Client: How does a nanobody grip a surface that mixes oily side chains, exposed strand backbone and charges of both signs? My target is a NUDIX family hydrolase from Bacillota.

Target: MEKTVNKNYVYQGRIIKVRNDDALAENGNPCKREIVEHRGGAAILAVEEKKFVYLVRQYRYAYEKELLEIPAGKIEENENPYDTAIRELEEELGLKADKIEPFGEVYPTPGYCNEIIRLYLAEKFVRTHTHFDDDEYLESFKLTLDEAIKMIMDGTIKDSKTIVALLKYKEMQKG

Starting nanobody: QVQLQESGGGLVQAGGSLRLSCAASGNTLSKYGMGWYRQAPGKEREFVAAIGKKGRTLYADSVKGRFTISRDNAKNTVYLQMNSLKPEDTAVYYCASQIGDYWGQGTQVTVSS

Consultant: It needs to cover the oily patches, pair with the backbone and keep like charges apart. Every structure and binding verdict here comes from computation, not experiment. Numbering is sequential along each chain, with no antibody scheme, and all mutations are in the binder.

Initially, the binder's framework residues Tyr37 and Trp103 rest on target Phe52. Its CDR2 loop lies along target Glu139 and Phe141, while CDR3 hydrogen-bonds to target Lys142.

Client: Do Tyr32→Phe and Gly52→Ala give the target a stronger partner than the starting design?

Consultant: No, a weaker one is predicted, with no reliable pose. In the starting design, Tyr32 in CDR1 only grazes target His129, and Gly52 in CDR2 skims target Glu139 and Phe141. An added methyl might crowd that spot, but neither mutation is isolated.

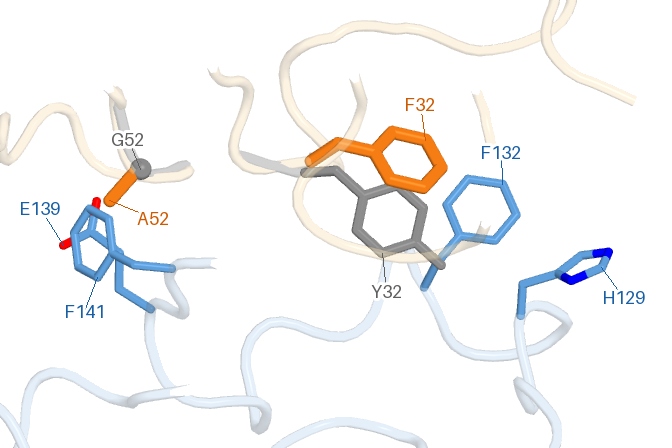
Gly52→Ala and Tyr32→Phe laid onto the earlier pose near target His129, Glu139 and Phe141, with old side chains gray, new ones orange and target residues blue. The close-ups each come from a single predicted structure, whose polar contacts are dashed; the discussion ignores those that don't recur across predictions.

Client: Would Tyr32→Leu with Arg56→Lys hurt how the binder sticks?

Consultant: Yes, it's predicted to hurt, and the placement becomes uncertain. Arg56 in CDR2 forms a salt bridge with target Glu66 but sits beside target Arg57. Lysine keeps that like-charge pairing and may reach Glu66 less well, though Leu32 could also be responsible.

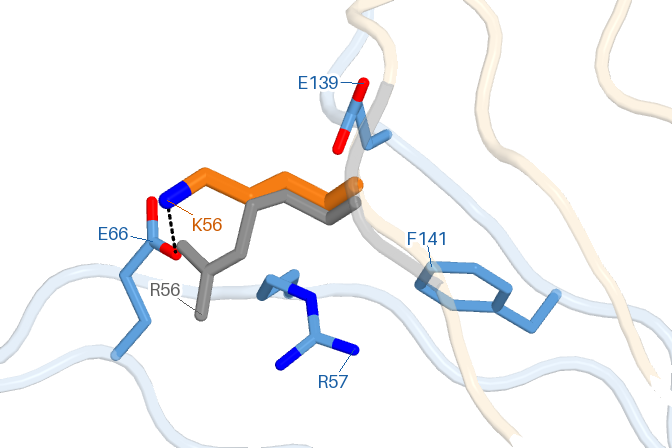
Arg56→Lys near target Arg57, Glu66 and Glu139.

Client: Characterise the effect of Tyr32→Leu with Asp101→Gly.

Consultant: Unfavourable: predicted binding suffers, and no convincing complex emerges. Asp101 in CDR3 lies near target Glu48 and pairs with target Arg127. Glycine gives up the attraction along with the repulsion. Leu32 is present again, so the blame stays unassigned.

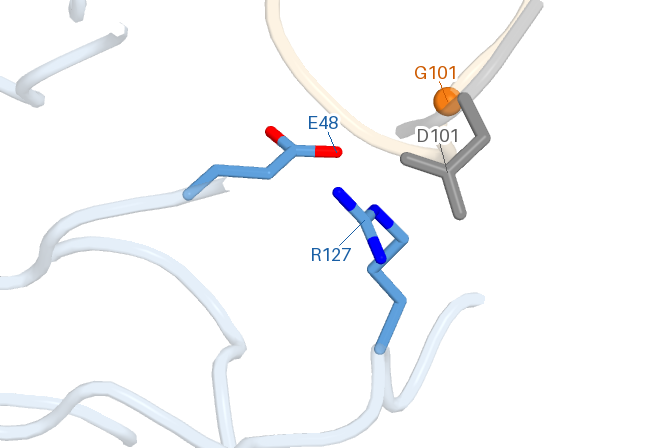
Asp101→Gly laid onto the earlier pose near target Glu48 and Arg127.

Client: Could you check whether Thr57→Phe with Leu58→Glu makes a stronger partner?

Consultant: A weaker one in the model, without a dependable pose. In CDR2, Thr57 hardly meets the target, whereas Leu58 nestles against target Leu68 and Phe141. Burying a carboxylate on that oily patch is a plausible cost.

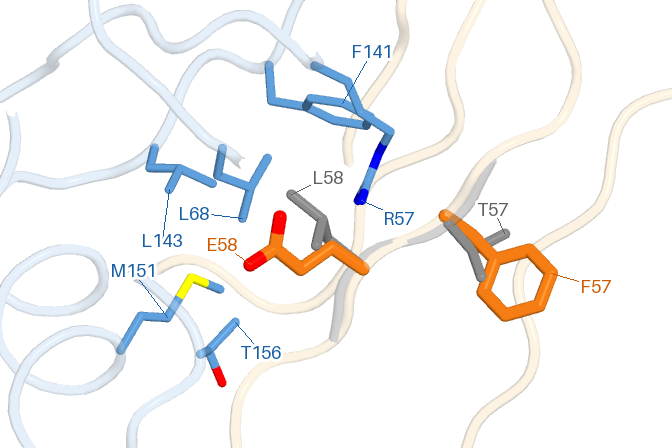
Leu58→Glu and Thr57→Phe laid onto the earlier pose near target Arg57, Leu68 and Phe141.

Client: Would Lys31→Ile and Lys53→Val hurt?

Consultant: Yes, they are expected to, and the binder finds no settled position. Lys31 in CDR1 brushes target Phe132 and Asp133. Lys53 in CDR2 hydrogen-bonds to the backbone of target Tyr137 and leans on Glu139. Removing two positive charges beside this acidic loop may weaken the attraction.

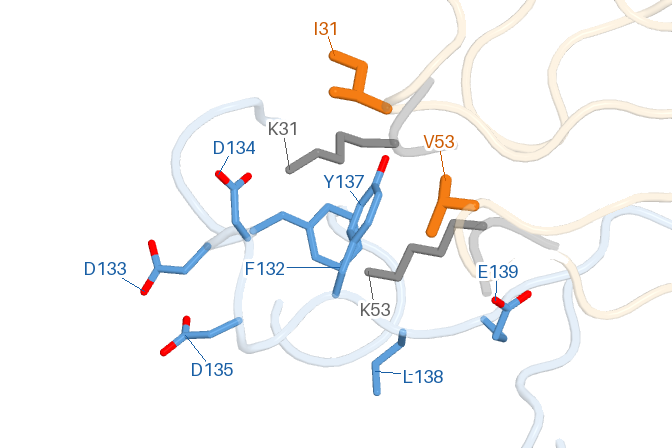
Lys53→Val and Lys31→Ile near target Asp133, Tyr137 and Glu139.

Client: How would you characterise Tyr32→Pro with Tyr102→Met?

Consultant: Neutral: computed binding is about unaltered. Pro32 settles on target Phe132, and position 102 in CDR3 goes from no steady contact to grazing target Arg127. Backbone hydrogen bonds appear to target Lys142 and Tyr54, while one to target Lys51 disappears. The starting design remains the running best.

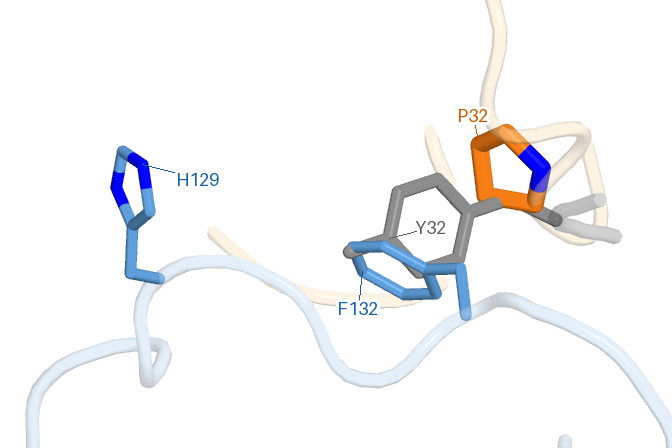
Tyr32→Pro near target His129 and Phe132.

Client: Do Ser97→Pro and Ile99→Val give a stronger partner than the running best?

Consultant: Yes, a stronger one is predicted, and both carry forward. In CDR3, Pro97 stays at the fringe of target Lys142, as serine does. Ile99 only skims target Tyr54, Leu93, Leu95 and Arg127, whereas Val99 sits against Arg127. The shorter side chain may seat better, and proline may stiffen the loop, but the credit cannot be divided.

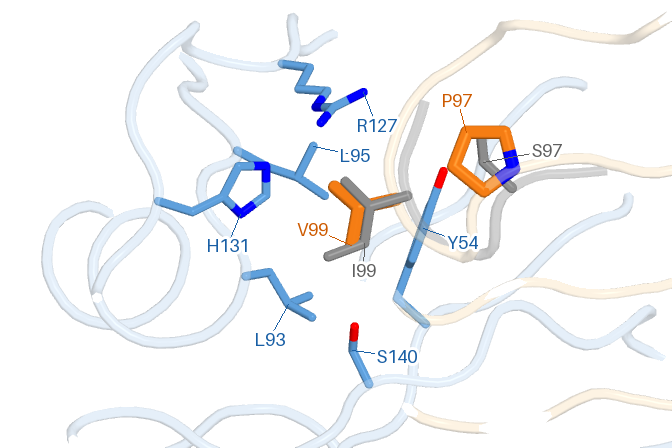
Ile99→Val and Ser97→Pro near target Tyr54, Leu95 and Arg127.

Client: Would Ser30→Asp with Arg56→Thr hurt binding?

Consultant: No, it should help a great deal, and this mutant becomes the running best. Position 30 in CDR1 loses its faint touch on target Asp134. Thr56 gives up the salt bridge to target Glu66, but hydrogen-bonds to target Arg57 and Glu139 and lies against Phe141. Replacing a positive charge beside Arg57 with a compact hydrogen-bonding group is the likeliest explanation, although Asp30 may contribute.

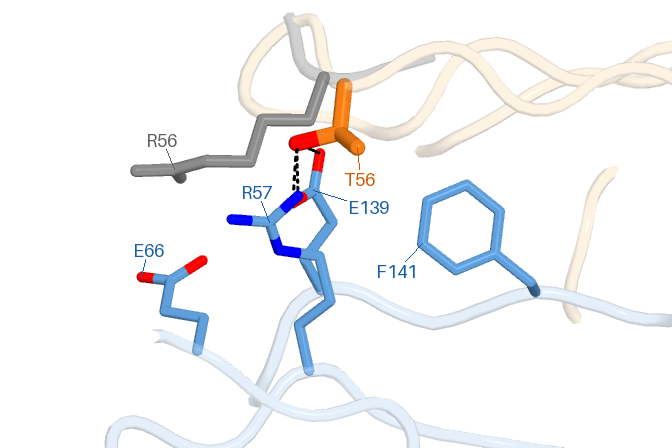
Arg56→Thr near target Arg57, Glu66, Glu139 and Phe141.

Client: Characterise Tyr32→Arg with Gly55→Asn.

Consultant: Neutral: the prediction hardly moves, so neither is kept. Tyr32 now rests on target Phe132. Arginine trades that for a backbone hydrogen bond to target Asp134 and an awkward approach to target Arg127. In CDR2, Asn55 loses glycine's backbone hydrogen bond to target Glu139. Gains and losses may cancel.

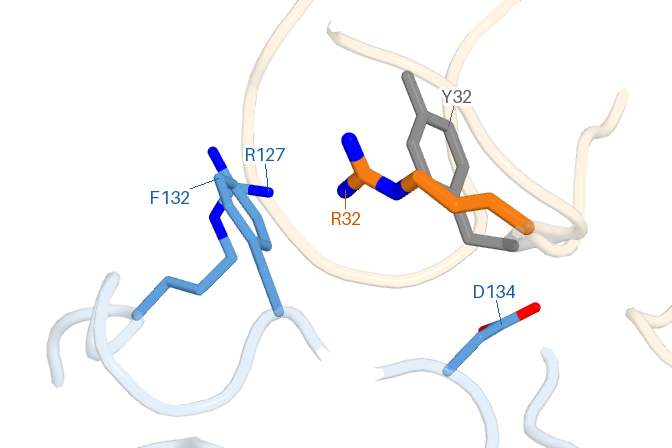
Tyr32→Arg near target Arg127, Phe132 and Asp134.

Client: Does Ala50→Val with Thr56→Asp make a stronger partner?

Consultant: No, a far weaker one by prediction, with no trustworthy pose. Ala50 in CDR2 sits against target Phe141, where valine may not fit. Aspartate at 56 could pair with target Arg57, but it also brings negative charge toward target Glu139 and Glu66.

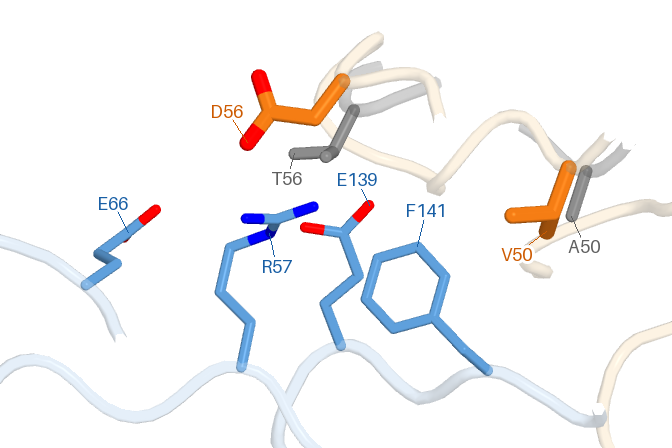
Thr56→Asp and Ala50→Val near target Arg57, Glu139 and Phe141.

Client: Would Tyr59→Trp and Val99→Trp hurt?

Consultant: Yes, the model says so. Position 59 in CDR2 stays peripheral to target Glu147 and Met151. Val99 here contacts target Leu95, and tryptophan extends that to Arg127 and Phe132, adding a backbone hydrogen bond to Arg127. However, binder Gly100 loses its bond to target Tyr54, so the bulk may displace the loop despite touching more.

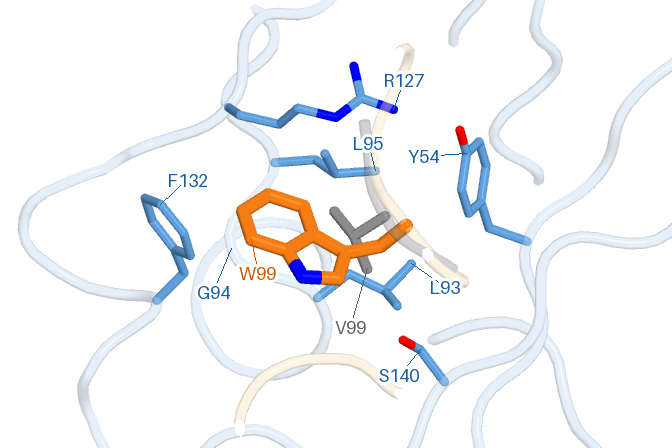
Val99→Trp near target Tyr54, Leu95, Arg127 and Phe132.

Client: What is the effect of Gln98→Ala with Tyr102→Glu?

Consultant: Favourable: predicted binding improves, and both join the running best. In CDR3, Ala98 gives up glutamine's packing on target Phe141 and Lys142 and its hydrogen bond to the Lys142 backbone. Tyr102, by now hydrogen-bonded to target Arg127, becomes a glutamate that forms a salt bridge with it, and binder Val99 gains a backbone bond there too. That firmer hold may outweigh the losses, which include binder contacts with target Glu147 and Ala50's with Phe141.

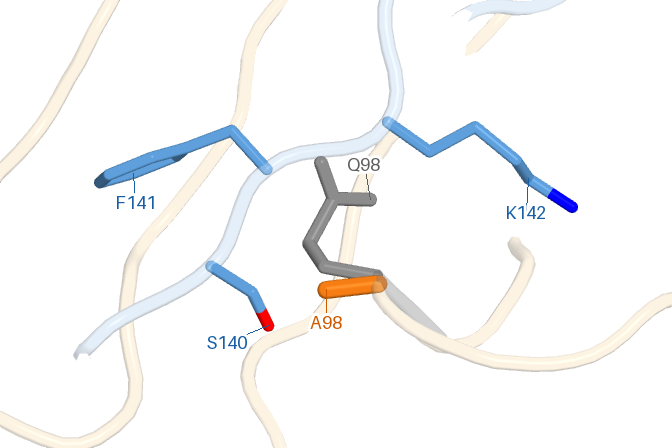
Gln98→Ala near target Ser140, Phe141 and Lys142.

Client: Do Ala96→Gln and Gly100→Val give a stronger partner?

Consultant: No, a much weaker one is expected. In CDR3, Gln96 turns a glancing contact with target Lys142 into a hydrogen bond. But Val100 loses glycine's backbone bonds to target Tyr54 and Lys142, and binder Glu102 loses its salt bridge. The loop probably needs glycine's small size or flexibility.

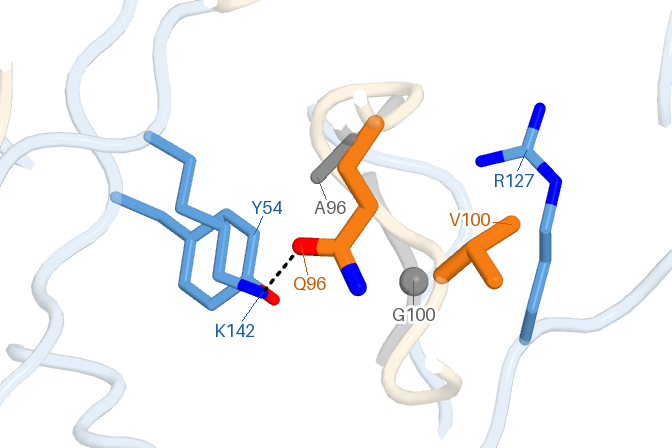
Gly100→Val and Ala96→Gln near target Tyr54, Arg127 and Lys142.

Client: Would Tyr32→Ser with Ala50→Arg hurt?

Consultant: Yes, it's predicted to hurt badly, leaving no credible pose. Tyr32 now lies against target Arg127, which serine may be too short to reach. Ala50 is just within reach of target Phe141, and a long, charged arginine could be hard to accommodate there.

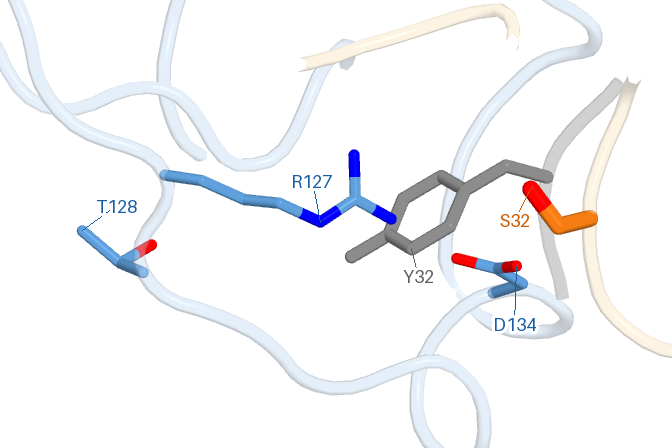
Tyr32→Ser near target Arg127, Thr128 and Asp134.

Client: Characterise Tyr32→Phe with Lys53→Val.

Consultant: Neutral: modelled binding is essentially unchanged, so neither is kept. The ring at 32 moves from target Arg127 to Phe132. Val53 loses lysine's hydrogen bonds to the backbone of target Asp134 and Tyr137, but still leans on Glu139 and bonds to it through its own backbone. Both mutations appear in earlier weaker mutants, so their partners or the earlier background may explain those results.

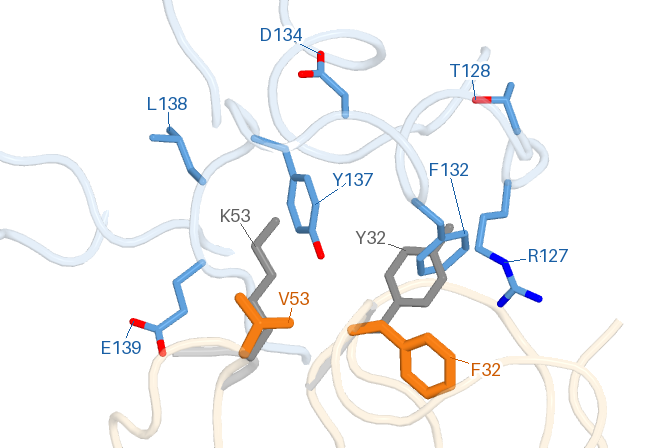
Lys53→Val and Tyr32→Phe near target Arg127, Phe132, Tyr137 and Glu139.

Client: Which design comes out best overall?

Consultant: The one carrying Ser30→Asp, Arg56→Thr, Ser97→Pro, Gln98→Ala, Ile99→Val and Tyr102→Glu. It is predicted to bind far better than the start, with a confidently modelled interface.

Final nanobody: QVQLQESGGGLVQAGGSLRLSCAASGNTLDKYGMGWYRQAPGKEREFVAAIGKKGTTLYADSVKGRFTISRDNAKNTVYLQMNSLKPEDTAVYYCAPAVGDEWGQGTQVTVSS

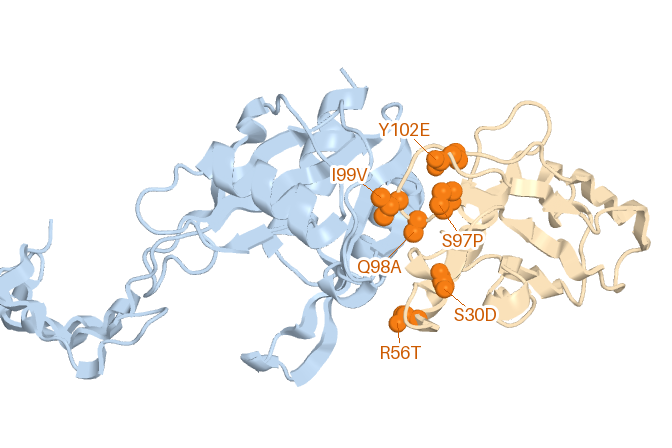
The final complex, with the target pale blue, the binder pale orange and side chains that differ from the start as orange spheres.

Client: So what does this target want from a binder?

Consultant: The predictions favour a small, neutral hydrogen-bonding residue at binder position 56, facing target Arg57 and Glu139, and an oily Leu58 over target Leu68 and Phe141. In CDR3 they favour compact Val99, Gly100 bonding to target Tyr54 and Lys142, and an acid at 102 for target Arg127. The framework aromatics, never varied, complete the interface: Tyr37 and Trp103 on target Phe52, and Phe47 on target Leu143.

The predictions lean against charge at binder 56 or 58, larger residues at 50, 52 or 100, tryptophan at 99, and removing both lysines at 31 and 53. Position 32 tolerates several replacements, though mutants with leucine or serine there fare worse. Because the mutations come in pairs, each single-position preference remains an inference.